A phenylalanine sits just after a pair of prolines, near the start of a helix in the light-independent protochlorophyllide reductase subunit B-like C-terminal domain-containing protein from Chloroflexota. Its ring marks one end of a largely nonpolar site, the target for an 87-residue minibinder. All structures and binding changes here are computational predictions, not experimental observations.

Target sequence: MGQTQEGGILKTMSWDDELWRKLKDAISPMPPFIRKKALKMIIEASEDFAQERGAEIVEEEDLVRAAREKVPDLVRQSVMDALAEQGIRTNGLM

Starting binder: SSEEERAIIRNIRRQIRMQRPFIRRLIRRLRRSKNPSEESKRFLRDAMRNYRSLRRLLRKLARESGVDEEEEEEEDDLELDIEEEED

A model of the two together, with the target as the first chain:
Amino acid sequence: MGQTQEGGILKTMSWDDELWRKLKDAISPMPPFIRKKALKMIIEASEDFAQERGAEIVEEEDLVRAAREKVPDLVRQSVMDALAEQGIRTNGLM
Amino acid sequence: SSEEERAIIRNIRRQIRMQRPFIRRLIRRLRRSKNPSEESKRFLRDAMRNYRSLRRLLRKLARESGVDEEEEEEEDDLELDIEEEED
């Protein structure tokens, strides 16, 4: 089993495979500790939003909402830019 | 042991070098924010705590292994320069 990179990064729901890959690629340039914290926050919030929709699979809208609403202001733009680099549409903030 | 300690030291140095510019950017961004959220402050505090712990561990391991600590001292001014930038 490929174990999580940092230990403690847990998916509890299915994710769209392409979306998951984009998230991992988006945060991969971050330093290890920072990457671990950001990923944990994003995964937890994305899954919470998907569950609130009654979904069994995390989708792009959940991830974007998580980044917009649950990532601290300090790193939000960096995260949003990284997601956009991967082709995730994040420009609804205006 | 000595070989293993050198590998650990190199890995910790790499982590410090990767984290320092990112943390410096976050500190500057926090200083410019007039009303930073509690989550932003906690995020930076945790990142700084991890950074300081890595530097302390590196210092300890380098001293015990006889490795030169020269680079750590030159890169130690991150906290001072960012917090005392122009005030």

The site joins a helical patch (target F33, I34, K37 and M41) to the prolines P31 and P32 and to a loop running from P72 to V75. The binder covers it with two helices, and every edit below is to the binder.

## Tyrosine and arginine in helix 2

What do F43Y and S53R do to the starting design?

Result: The variant is a poorer predicted binder and is dropped. Binder F43 originally lies against target I34, K37, M41, P72 and V75, while S53 has no lasting contact. The edits add a hydroxyl and a positive charge, but the variant cannot be placed reliably, so contacts cannot explain the loss.

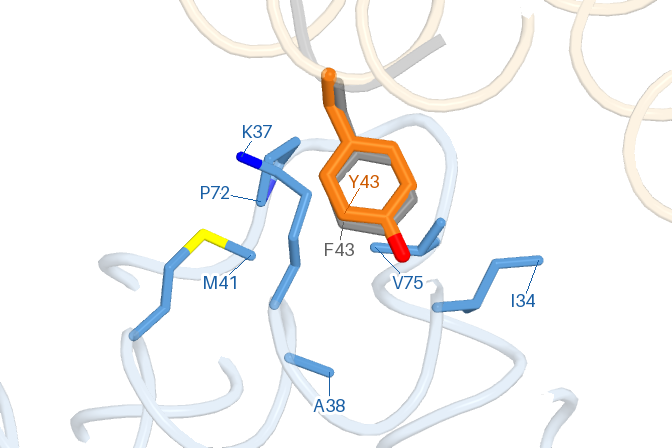
F43Y near target I34, K37, M41, P72 and V75, with the old side chain in gray, the new one in orange and the target's residues in blue. Only one of the repeated predictions is pictured each time, with dashes for its possible hydrogen bonds; the description keeps to bonds found in a majority of the models.

## Methionine between the helices

How does S33M, in the binder's connecting loop, change things?

Result: It is predicted to stabilize the complex and gives the best design so far. The serine has no steady partner, whereas methionine reaches target D73 and L74. Binder L44 loses its hold on L74, but the long, flexible side chain probably more than compensates by covering that leucine.

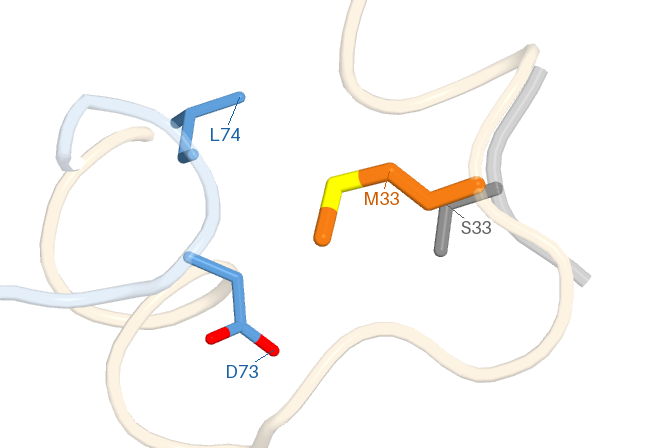
S33M beside target D73 and L74.

## A ring on each helix

What happens with F22Y and F43M together?

Result: The pair is predicted to destabilize the complex and is not kept. Binder Y22 meets target P31 and I34 just as phenylalanine does. M43 keeps P72 and V75 but lets go of I34, K37 and M41, and binder D46 no longer rests against target F33 and K37. Losing the broad ring at 43 is the likelier cause, though neither edit is isolated.

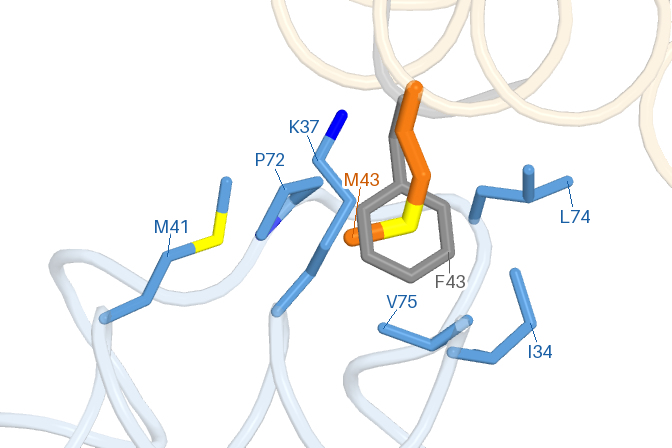
F43M among target I34, K37, M41, P72 and V75.

## Tyrosine and glutamate in helix 2

How does F43Y fare alongside N50E?

Result: This is a far poorer predicted binder, and it is discarded. Binder Y43 retains the phenylalanine's partners and adds a hydrogen bond to the backbone of target I34. E50 touches target F33, as asparagine does. The contacts do not explain so large a loss, although a charge held against a nonpolar ring may be costly.

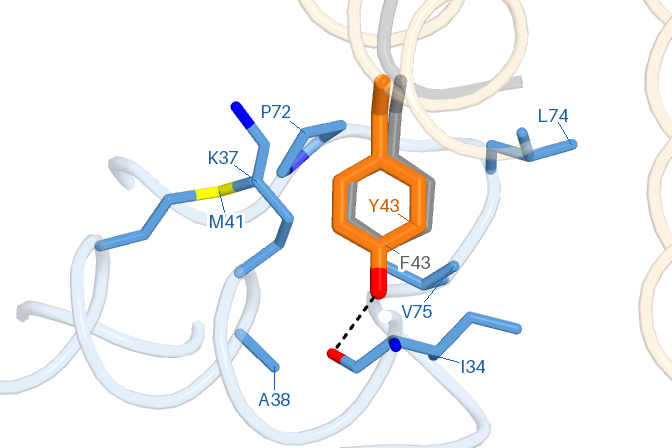
F43Y with target I34, K37, A38, M41, P72 and V75.

## Isoleucine and histidine

What follows from F22I combined with M33H?

Result: The edits are predicted to destabilize the complex greatly, and both are dropped. In the best design so far, binder F22 covers target P31 and I34, and binder M33 covers D73 and L74. Isoleucine lacks a flat ring and histidine is more polar than methionine, so either could matter, but there is no dependable model of the new interface.

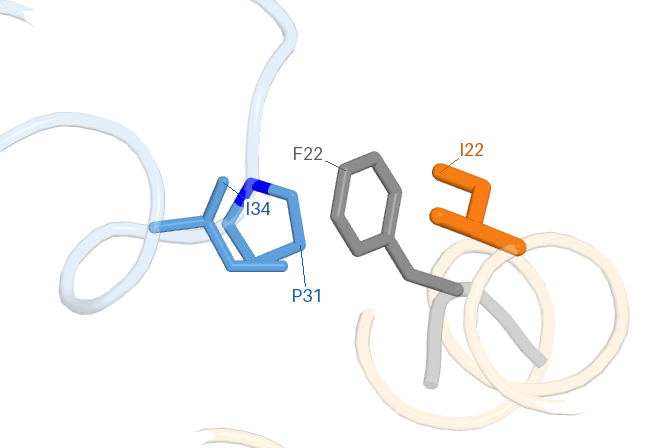
F22I next to target P31 and I34.

## Moving bulk along helix 2

What is the effect of L44A with A47Y?

Result: The variant is a much poorer predicted binder and is set aside. Before the edits, binder L44 only grazes target L74, and A47 only grazes F33 and I34. Tyrosine might crowd the interface, or losing leucine might loosen the binder's fold. With the variant's placement uncertain, both remain guesses.

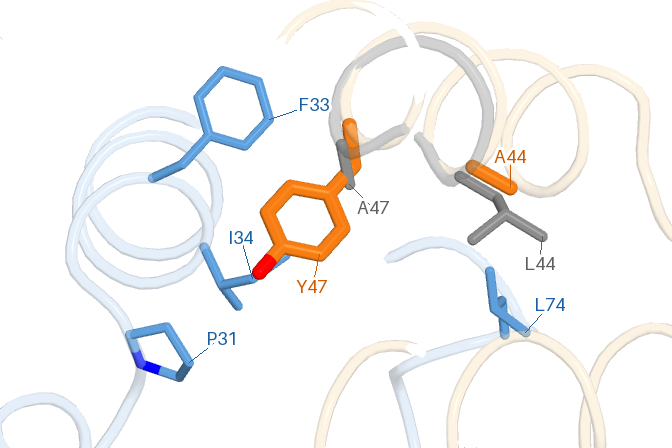
A47Y and L44A with target P31, F33, I34 and L74.

## Two valines

How does the binder respond to R29V and M33V?

Result: A large destabilization is predicted, so neither edit stays. Binder R29 lies along target L74 and hydrogen bonds to its backbone and to S78, while binder M33 rests on D73 and L74. Valine is short and its side chain cannot hydrogen bond. The loss may reflect a weaker grip on this loop, but no reliable structure confirms it.

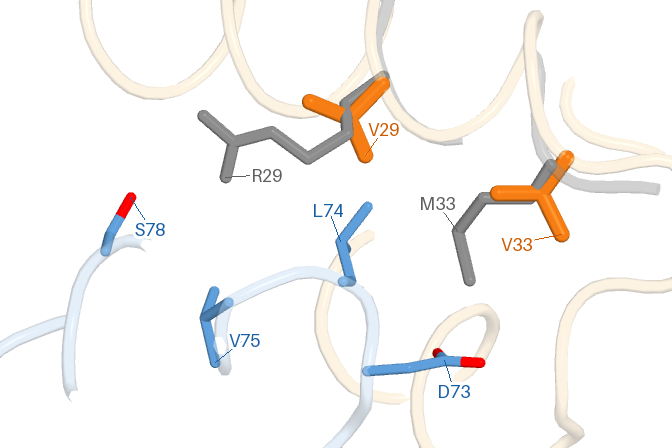
R29V and M33V near target D73, L74, V75 and S78.

## One leucine out, another in

What comes of L26G paired with E39L?

Result: Predicted binding is about unchanged, and the best design so far stands. Binder L26 contacts target L74 and V75, whereas glycine merely brushes L74. L39 keeps the glutamate's contact with P72 and adds M41. Elsewhere, binder M18, F22 and L44 pick up target P32, V75 and L74, respectively. Nonpolar gains may be balancing the lost leucine.

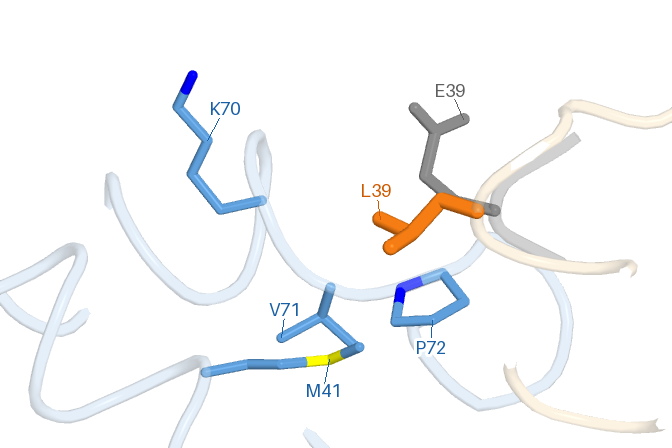
E39L with target M41, K70, V71 and P72.

## A single hydroxyl

What does F43Y do by itself?

Result: It is predicted to destabilize the complex and is not adopted. Binder Y43 keeps target I34, K37, M41, P72 and V75 and again hydrogen bonds to the I34 backbone. That bond apparently does not repay the cost of bringing a hydroxyl into mostly nonpolar surroundings. The loss is smaller than with F43Y and N50E together, suggesting that N50E carries its own penalty.

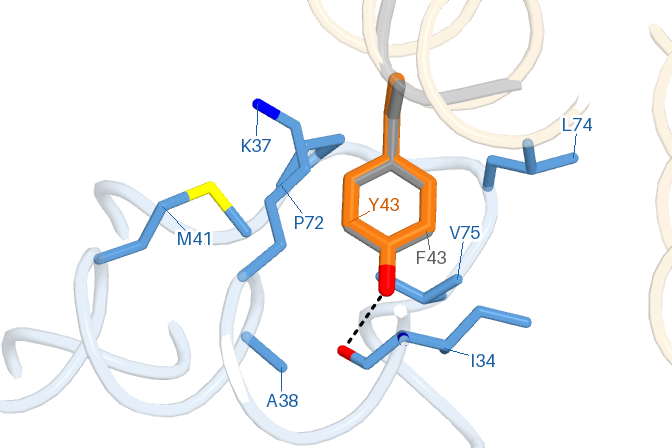
F43Y surrounded by target I34, K37, M41, P72, L74 and V75.

## Serine and tyrosine in helix 1

How do Q19S and F22Y work together?

Result: They make a better predicted binder, now the best design so far. Binder S19 keeps the glutamine's contact with target P31 and adds F33. Y22 holds P31 and I34 and extends to target M30. Meanwhile, target F33 gains binder L54 and loses D46. A smaller residue beside a longer ring may fit the prolines more closely, though the credit cannot be divided.

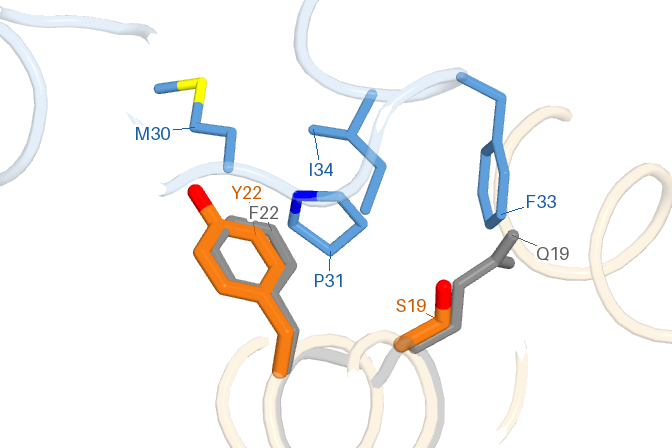
F22Y and Q19S with target M30, P31, F33 and I34.

## Relocating a negative charge

What about Q15E together with E39A?

Result: The pair is predicted to stabilize the complex and joins the best design so far. Binder E15 stays against target P32 and adds a hydrogen bond to the F33 backbone. Backbone NH groups are exposed at the start of a helix, making a carboxylate a natural partner. A39 still touches P72, now without a charge, so either edit could contribute. Target F33 regains binder D46 and loses S19 and L54.

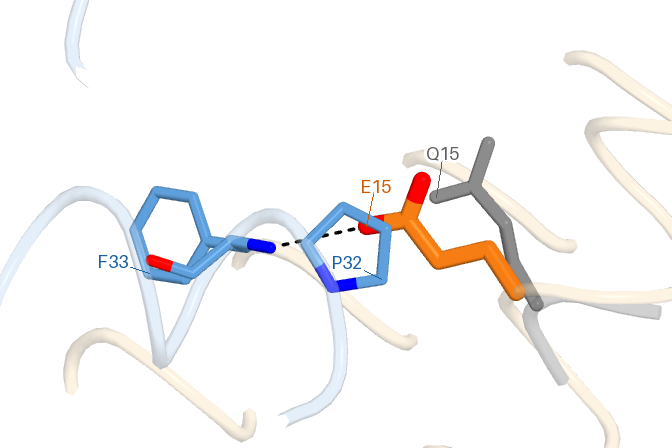
Q15E beside target P32 and F33.

## Helix 2 and the tail

What happens when F43Y accompanies E85A?

Result: The variant is a poorer predicted binder and is not carried forward. Binder Y43 retains target K37, M41, P72 and V75 but loses I34, and binder D46 parts from target F33. Position 85, in the binder's tail, has no steady contact before or after, which makes the tyrosine the likelier cause.

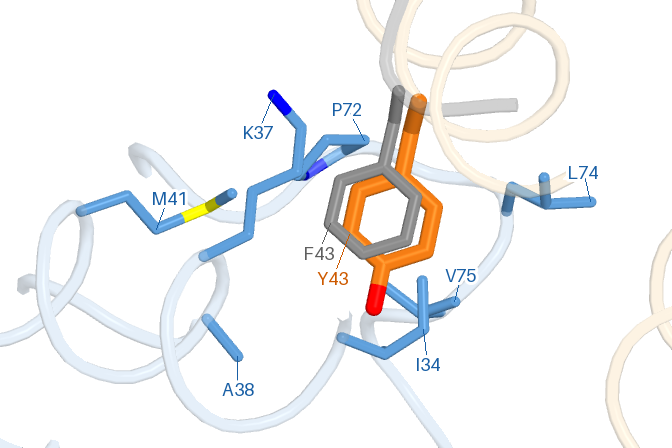
F43Y near target I34, K37, M41, P72 and V75.

## Neighbors one turn apart

How does F43Y behave with A47L?

Result: Predicted stability stays roughly level, so the best design so far is retained. Binder Y43 gives up target I34 and K37, while L47 touches both, where alanine reaches only I34. Binder S19 and L54 gain target F33, D46 loses it, and A39 loses P72. Leucine may be covering the surface that tyrosine vacates.

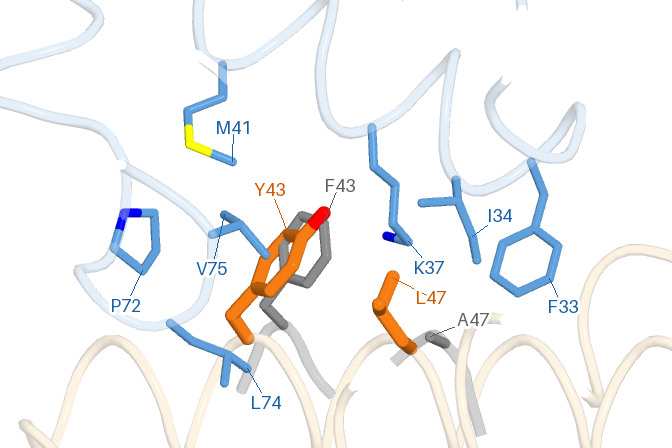
F43Y and A47L with target F33, I34, K37, M41, P72 and V75.

## Alanine and histidine in helix 1

What do E15A and L30H change?

Result: They are predicted to destabilize the complex and are dropped. Binder A15 loses the glutamate's contact with target P32 and its hydrogen bond to F33. H30 only skims target L74, which leucine sits firmly against, and binder A47 loses I34. Both ends of the interface give something up, so neither edit can be blamed alone.

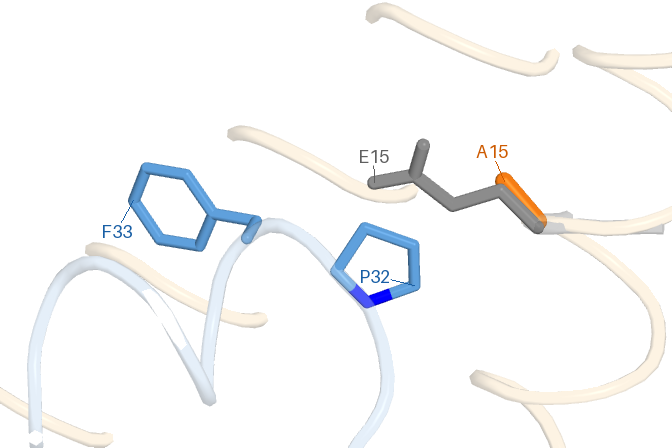
E15A next to target P32 and F33.

## The hydroxyl in a new setting

What does F43Y alone do in the current design?

Result: It gives a poorer predicted binder, so F43 stays. The tyrosine keeps target M41, P72 and V75 but loses I34 and K37. Target F33 gains binder E15, S19 and L54 and loses D46, a trade that apparently does not compensate. Since the same variant with A47L comes out level, that leucine seems to offset the tyrosine's cost.

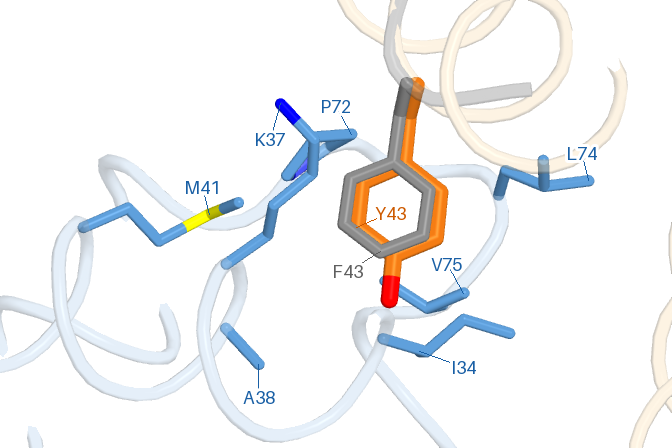
F43Y with target I34, K37, A38, M41, P72 and V75.

## Reversing a charge

What is the effect of E38R in binder helix 2?

Result: Predicted binding is essentially the same, and the edit is not kept. Neither glutamate nor arginine makes a lasting target contact here, which probably explains why the reversal matters so little.

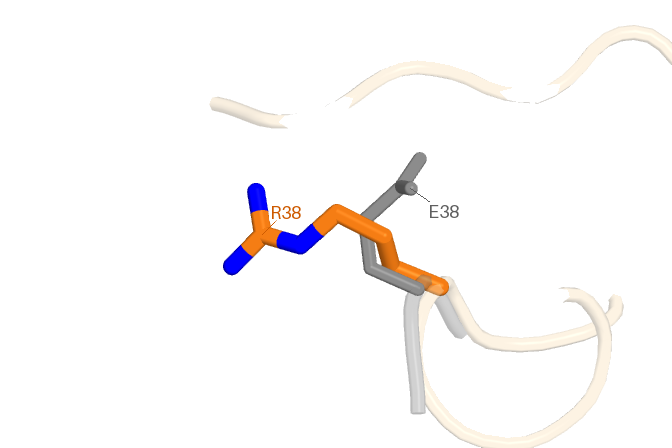
E38R, with no target residue close enough to be drawn.

## What the predictions favor

The best design overall carries Q15E, Q19S, F22Y, S33M and E39A. It is a far better predicted binder than the start, with a confidently modelled interface.

Final binder: SSEEERAIIRNIRREIRMSRPYIRRLIRRLRRMKNPSEASKRFLRDAMRNYRSLRRLLRKLARESGVDEEEEEEEDDLELDIEEEED

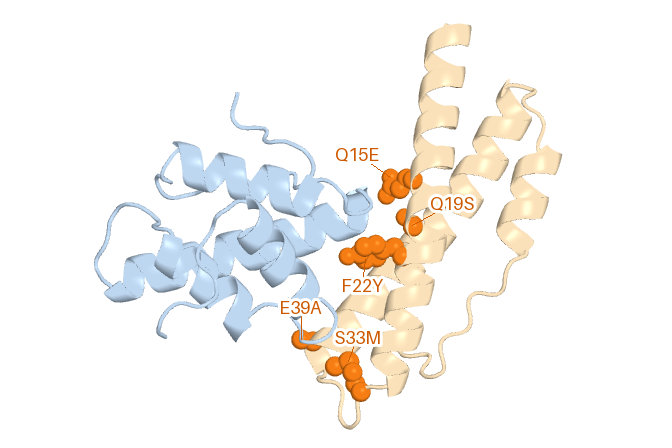
The final complex, with the target in pale blue, the binder in pale orange and the side chains that differ from the start as orange spheres.

At the center, the predictions favor phenylalanine at binder position 43, spanning target I34, K37, M41, P72 and V75. Beside it, binder D46 forms a salt bridge with target K37, and neutral N50 meets target F33.

Around target L74, they favor nonpolar cover from binder L26, L30 and especially M33, whose benefit is seen in isolation. Binder R29 and S40 supply hydrogen bonds to that loop's backbone, and a small A39 suffices against P72.

At the proline end, the favored arrangement has binder M18 and an aromatic Y22 against target P31, a small residue at binder position 19, and E15 accepting a hydrogen bond from the target F33 backbone. The edits at this end come in pairs, so their individual worth is less certain.

The predictions argue against tyrosine at binder position 43, even when it makes a hydrogen bond, and probably against glutamate at 50. More tentatively, they discourage losing the ring at 22, placing a bulky ring at 47, or putting short or polar replacements at binder positions 29, 30 and 33.